The target was a PaaI family thioesterase from Sphingomonadaceae. The site in question comprised a largely hydrophobic helix, together with the strands and loops around it.

Target sequence: MRIQPNGKTTARVRIVPERKHSNLADNVHGGISLAFADIALFAAARTLGIAMGPRTVTVDLSMQFVGAGRLDEPLDAEVEIVRDTKHLVFLRGRLVQAPAEAGSDSPHIVASFSGMLKKGG

The binder was a nanobody, which began as: QVQLQESGGGLVQAGGSLRLSCAASGSNISNGYVGWYRQAPGKQREFVAISGRTLIKYAGSVKGRFTISRDNAKNTVYLQMNSLEPEDTAVYYCNVLLDLSLYWGQGTQVTVSA

The predicted pose of the binder on its target:
Amino acid sequence: MRIQPNGKTTARVRIVPERKHSNLADNVHGGISLAFADIALFAAARTLGIAMGPRTVTVDLSMQFVGAGRLDEPLDAEVEIVRDTKHLVFLRGRLVQAPAEAGSDSPHIVASFSGMLKKGG
Amino acid sequence: QVQLQESGGGLVQAGGSLRLSCAASGSNISNGYVGWYRQAPGKQREFVAISGRTLIKYAGSVKGRFTISRDNAKNTVYLQMNSLEPEDTAVYYCNVLLDLSLYWGQGTQVTVSA
């Protein structure tokens, strides 16, 4: 997993979903997208310098599954901090991959999501 | 390397209950994201439930009827399925996302008769 800032309030978190240990070879399933988005909420907030305690938890994650994710290709979570308050962090983002069609400059949208972390301390 | 084995499937009448188990070996899965998926004949595999760090989420069609849980001492994930309907008939798969690696079980058949 690689993480980098993509602006003052945005970050990009990358994984490569692999087919190893999988009996299904066609695409990234919705539950995998949910797990990655949850990881990305924490990773982005930490990378962007949000002060969070060790008991910080996800209290909301809503996801819209837009398109099929491709295995063995990079999958990026583009995450934005919407608001950082004393007790809560509000975030939103997208899961994207490189364009599906050659010559397109539009990313392949796998999912959109919004999330909320409750600071643990 | 994580190996996953589902069990507990079978034939049940509508309104009945089943508890699926997913036993893991090779690595401790307590820090992983664990999930259940299902595939009915002629359909794509669909999300049923996920349990992660603090996240627990269900597909709308099973919310209130199914409960995902873990027994960390047994390195096992469960899916309690209550109020079963014929539309729940499918092969059920567990998976684990651990250390950026994704592992799947081979599946267990659940058949719900009217």

All structures and outcomes described here were computational predictions, and none was tested experimentally. Residues were numbered sequentially along each chain, not by an antibody scheme. Each variant was made from, and compared with, the best design so far, called the template.

The first variant carried I50L/L55G in CDR2 of the binder, moving one branch point and removing one side chain. The starting design had no reliable placement on the target, so neither original residue had assignable contacts. Predicted affinity was lower. The variant could not be placed either, which left the result unexplained.

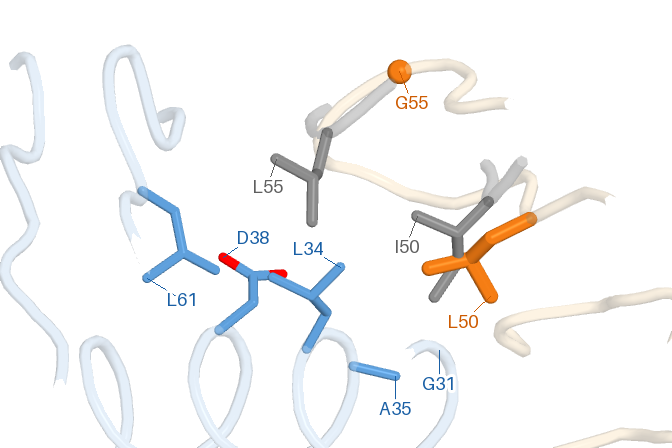
Binder edits I50L/L55G near target G31, L34, A35, D38 and L61, with old side chains in gray, new ones in orange and target residues in blue. Dashes in these pictures mark polar contacts in a single prediction; the text counts only contacts that most of the models share.

L55H/K57Y put two aromatic rings into CDR2, replacing a leucine and a lysine whose partners were unknown. This variant was inferior by the score. No dependable binding mode emerged to show what either ring did.

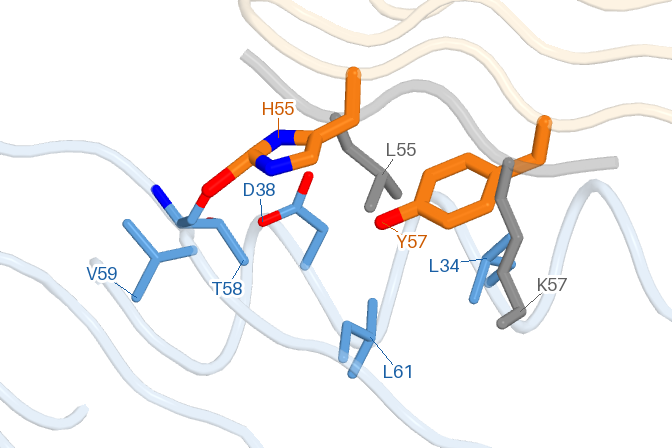
L55H/K57Y with target L34, D38, T58, V59 and L61.

Y33I/N95S exchanged a CDR1 tyrosine for an aliphatic residue and shortened a polar side chain at the base of CDR3, again with no known contacts. The pair was expected to reduce affinity. The complex remained too uncertain to interpret, and the starting design stayed as the template.

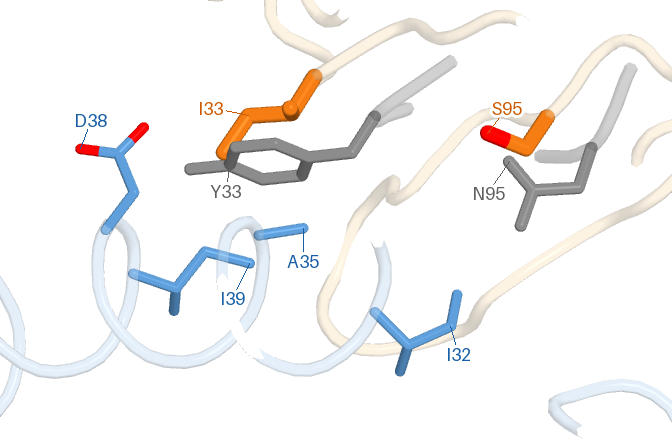
Y33I/N95S with target I32, A35, D38 and I39.

L100G removed a CDR3 leucine side chain that had no established partner. Predicted affinity was higher, and the variant became the template. The nanobody now had a credible position on the target, with G100 just grazing target V16. So slight a contact suggested that the gain came from removing an obstructive side chain or letting the loop bend differently.

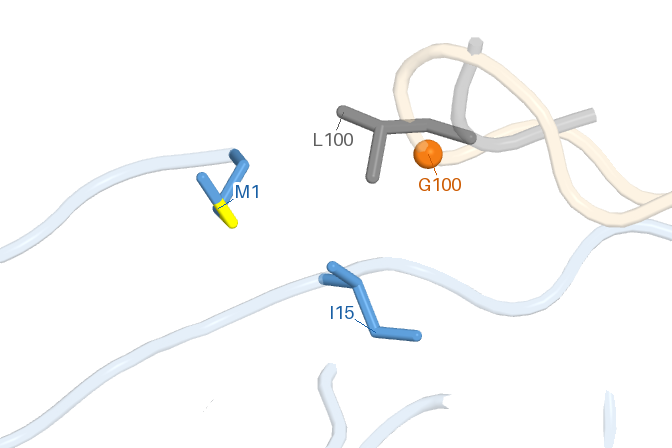
L100G with target M1 and I15.

L97V shortened a CDR3 residue that lay in light contact with target I32, A35, F36 and I39. The variant was far inferior by the score and lost its defined placement. Leucine had only just reached this hydrophobic patch, so valine probably fell short of it.

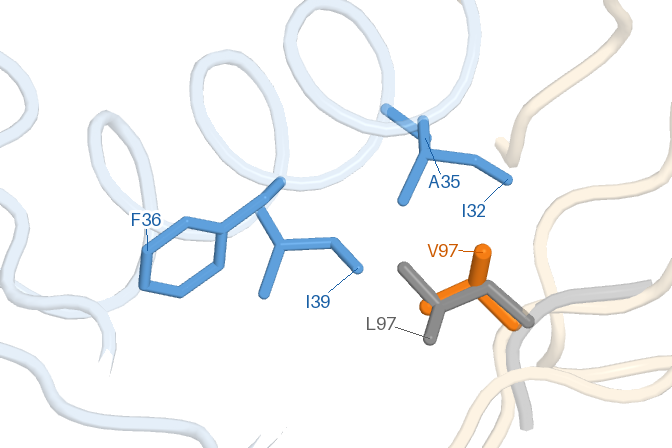
L97V with target I32, A35, F36 and I39.

K57M/L97F enlarged that same leucine and replaced a CDR2 lysine that rested against target L34 and hydrogen-bonded to the backbone of target L61. These edits were expected to enhance affinity, and both were kept. M57 retained the L34 contact without the hydrogen bond, while F97 settled against target I15, I32, A35 and I39. Binder Y37, I50 and L102 gained packing with target G30, L34 and G31, respectively, although contacts to target H29 and a hydrogen bond from Y37 to the target I32 backbone were lost. The phenyl ring plausibly filled space that leucine and valine could not, but its contribution was not separated from that of methionine.

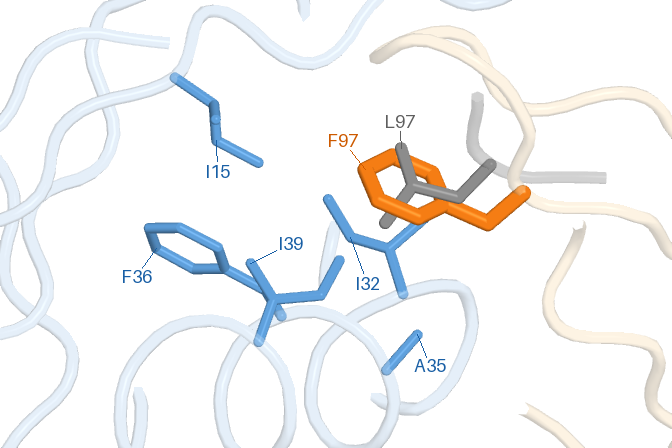
L97F with target I15, I32, A35, F36 and I39.

Y33S/L55V made two side chains smaller. Binder Y33 had lain across target A35, D38 and I39 and hydrogen-bonded to D38, while binder L55 had touched target D38 and L61. Predicted affinity was much lower, with no trustworthy arrangement of the complex. Both replacements were probably too short to preserve the packing, though either could have caused the loss.

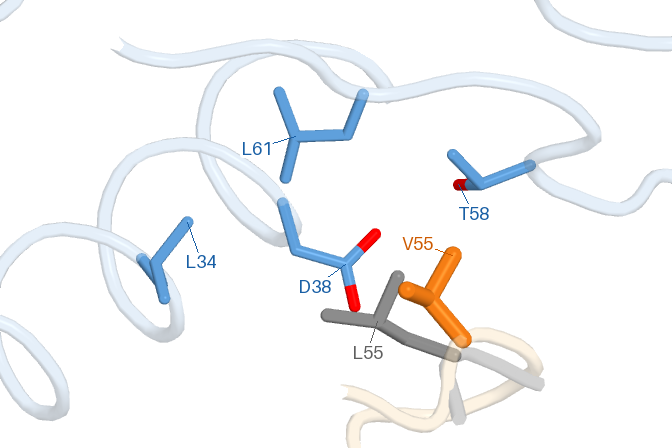
L55V with target L34, D38, T58 and L61.

I50V/T54I altered two CDR2 contacts: I50 sat against target L34 and A35, and T54 touched target V57 and hydrogen-bonded to the backbone of T58. By the score, the variant was far inferior, and its position became uncertain. Trimming I50 may have loosened its fit against the helix, or a larger residue without a hydroxyl may have suited position 54 poorly.

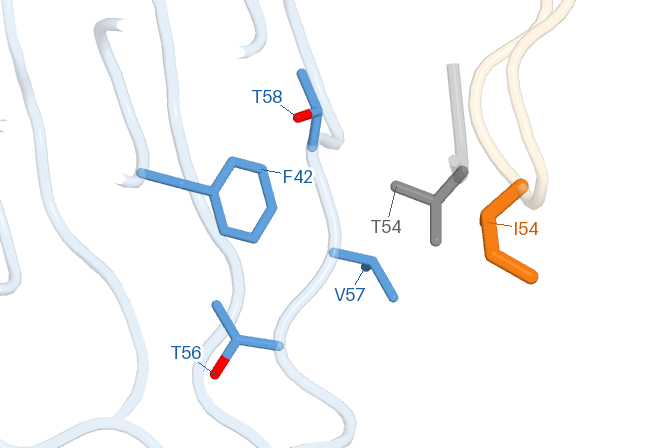
T54I with target F42, T56, V57 and T58.

Y33W, made alone, enlarged the ring that covered target A35, D38 and I39. It was expected to reduce affinity sharply, and no reliable contacts remained. Tryptophan is bulkier than tyrosine and holds its hydrogen-bond donor in a different place, so it probably could not both fit the helix and engage D38.

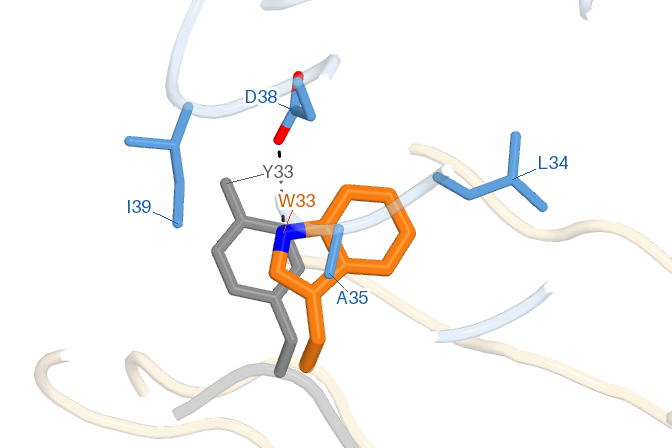
Y33W with target L34, A35, D38 and I39.

L55G/S101T removed the side chain lying against target D38 and L61 and added a methyl group to a CDR3 serine that touched target K20. Predicted affinity was far lower, and the nanobody had no settled orientation. Loss of the leucine's packing seemed the likelier cause, being the more drastic change, but this pair could not establish that.

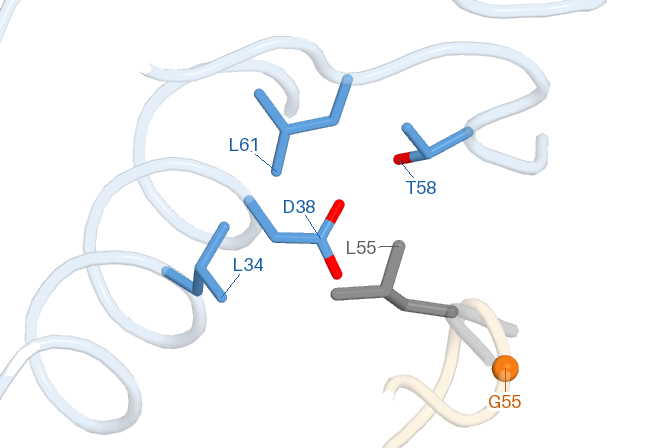
L55G with target L34, D38, T58 and L61.

G52S/G100A gave small side chains to two binder glycines, which had brushed target D38 and V16, respectively. The variant was superior by the score and became the template. S52 still only skimmed D38, and A100 lightly met target V16, P17 and E18. The clearer changes lay elsewhere: binder Y37 gained a hydrogen bond to the target G31 backbone, and binder T54 gained one to D38 while shifting its packing from target V57 to F42. Binder I50 and R53 lost their respective packing on target L34 and F42. Replacing glycines may have steadied the loops in a slightly different fit.

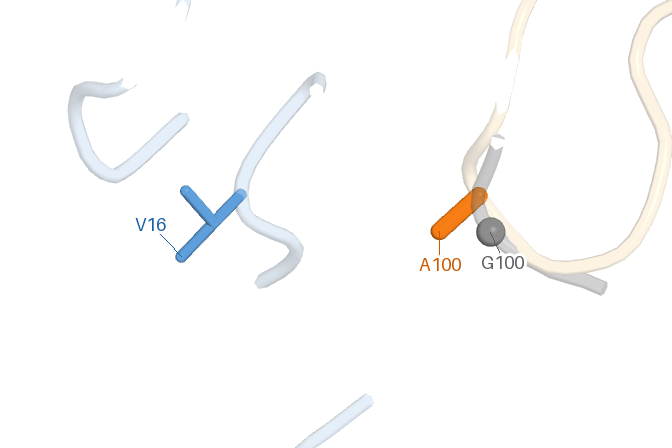
G100A with target V16.

I56T/S101T introduced two threonines, one where isoleucine had no persistent target contact and one where serine leaned on target K20. Predicted affinity was higher, so both edits were carried forward. T56 likewise found no stable partner, but T101 touched target E18 as well as K20, and binder A100 formed a backbone-to-backbone hydrogen bond with E18. Threonine favors extended backbones and may have helped CDR3 pair with this strand, although I56T could also have contributed. The result added to the suspicion that glycine had been the problem in L55G/S101T.

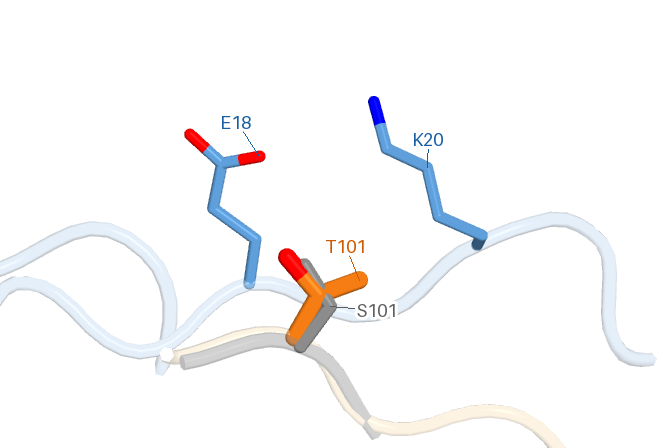
S101T with target E18 and K20.

Y33F/A100L removed the tyrosine hydroxyl beside target D38 and enlarged the alanine whose backbone paired with target E18. A large reduction in affinity was expected, and the complex was no longer well defined. Phenylalanine could not supply the side-chain hydrogen bond to D38, while leucine restored the bulk whose removal had helped earlier. Either change might have been enough.

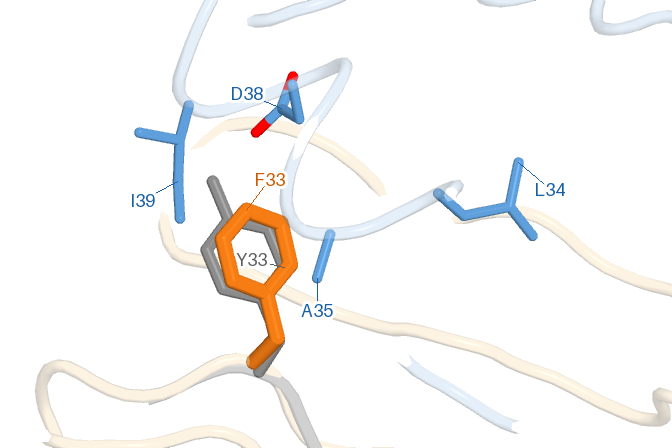
Y33F with target L34, A35, D38 and I39.

Y33N/S52N placed amides at two positions facing target D38, which Y33 had hydrogen-bonded and S52 had scarcely reached. The variant was much inferior by the score and could not be positioned with confidence. Asparagine can donate hydrogen bonds, but it probably lacked the reach and broad surface of tyrosine, and it may also have crowded position 52.

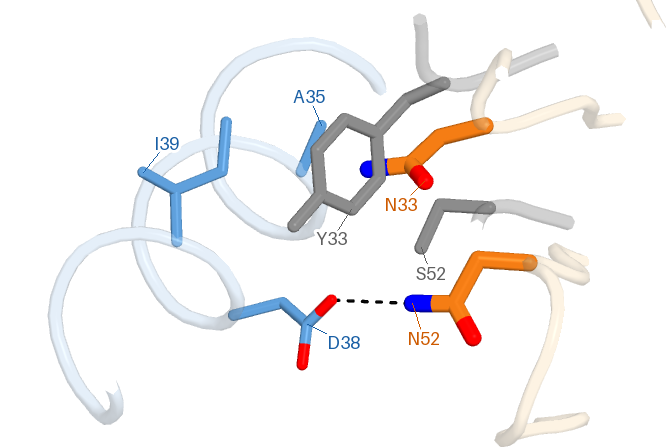
Y33N/S52N with target A35, D38 and I39.

M57F/N95D replaced the flexible methionine against target L34 with a ring, and put a negative charge where asparagine had grazed target G30 and G31. Predicted affinity was much lower, and no clear binding mode survived. A carboxylate buried without a compensating partner could have been costly, as could a rigid ring beside L34.

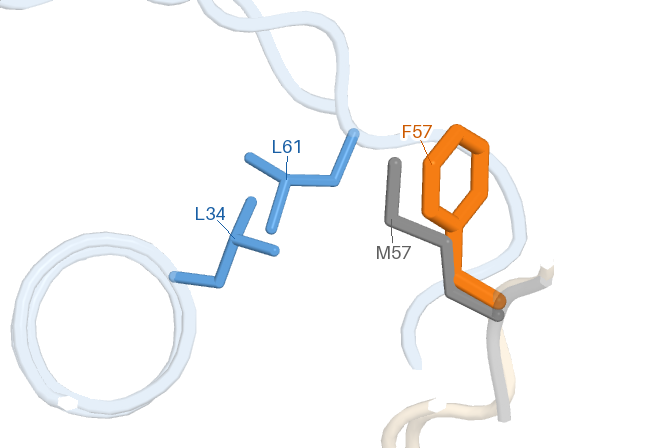
M57F with target L34 and L61.

L55I changed only the branching of a side chain that by now nestled against target D38, T58 and L61. The edit was expected to reduce affinity greatly, and it left the placement unresolved. Because the two residues have the same size and similar hydrophobicity, the result pointed to a need for leucine's shape. That reading also fitted the losses in variants carrying glycine, histidine or valine here.

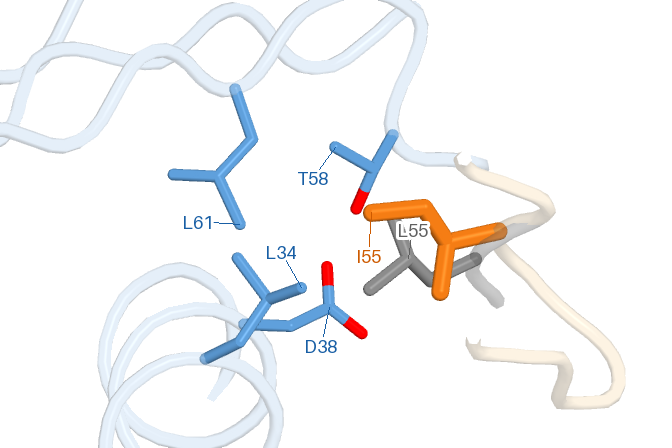
L55I with target L34, D38, T58 and L61.

Y33W was then made on the updated template, where the tyrosine still covered target A35, D38 and I39 and hydrogen-bonded to D38. It was again far inferior by the score, with no dependable contacts. The intervening CDR2 and CDR3 edits had apparently done nothing to accommodate the indole.

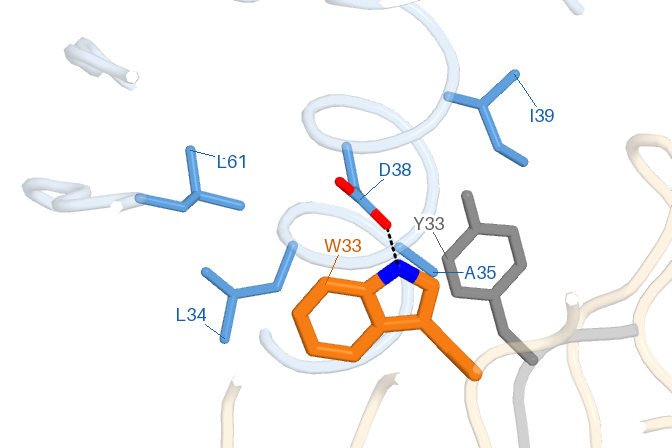
Y33W with target L34, A35, D38, I39 and L61.

Y33R/F97Y put a positive charge in place of the tyrosine bonded to target D38, and added a hydroxyl to the ring lying among target I15, I32, A35 and I39. Predicted affinity was far lower, and there was no convincing complex in which to look for a salt bridge. Arginine may have packed poorly on the helix, or the new hydroxyl may have been stranded in nonpolar surroundings.

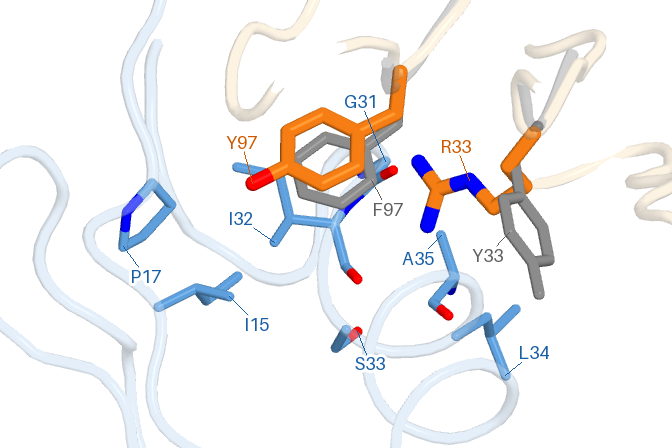
Y33R/F97Y with target I15, P17, G31, I32, L34 and A35.

The best design overall was therefore the template produced by I56T/S101T. Relative to the start it carried G52S/I56T/K57M/L97F/L100A/S101T, and its predicted affinity was much higher, although the interface was modelled with only moderate confidence.

Final sequence: QVQLQESGGGLVQAGGSLRLSCAASGSNISNGYVGWYRQAPGKQREFVAISSRTLTMYAGSVKGRFTISRDNAKNTVYLQMNSLEPEDTAVYYCNVFLDATLYWGQGTQVTVSA

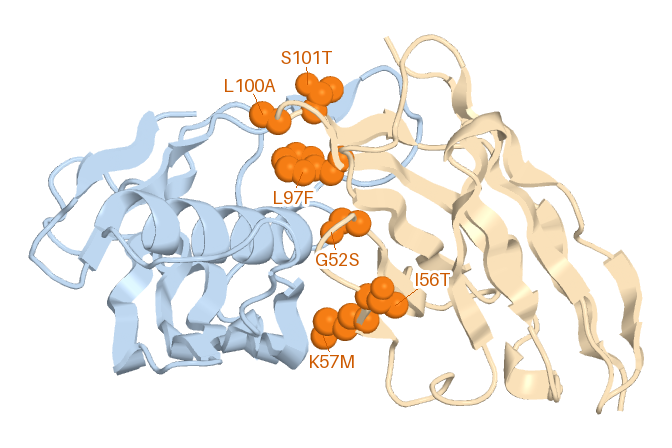
The whole final complex, with the target in pale blue, the binder in pale orange and side chains that differ from the start as orange spheres.

Taken together, the predictions favored a binder that covered the nonpolar face of the target helix while offering hydrogen bonds to its D38. Tyrosine at binder position 33 did both, and threonine at 54 bonded to D38 and the target T58 backbone. Around them, the favored residues were leucine at 55 against target L61, isoleucine at 50 against A35, methionine at 57 against L34, and phenylalanine at 97 in the patch formed by I15, I32, A35 and I39.

In CDR3, the predictions favored a small residue at 100 and threonine at 101, with the backbones of binder A100 and L102 pairing along the target strand at E18 and K20. The framework also took part, though it was never edited: binder Y37 met target G30 and G31, F47 met target L34, and R45, Y93 and W104 gathered around target L24.

The clearest things to avoid, each isolated by a single edit, were tryptophan at 33, isoleucine at 55, valine at 97 and leucine at 100. Paired edits argued less directly against other replacements of Y33 or L55, a hydroxyl on the ring at 97 and a negative charge at 95. At the center of this interface, the predictions favored side chains of a particular shape, and hydrophobicity alone was not enough.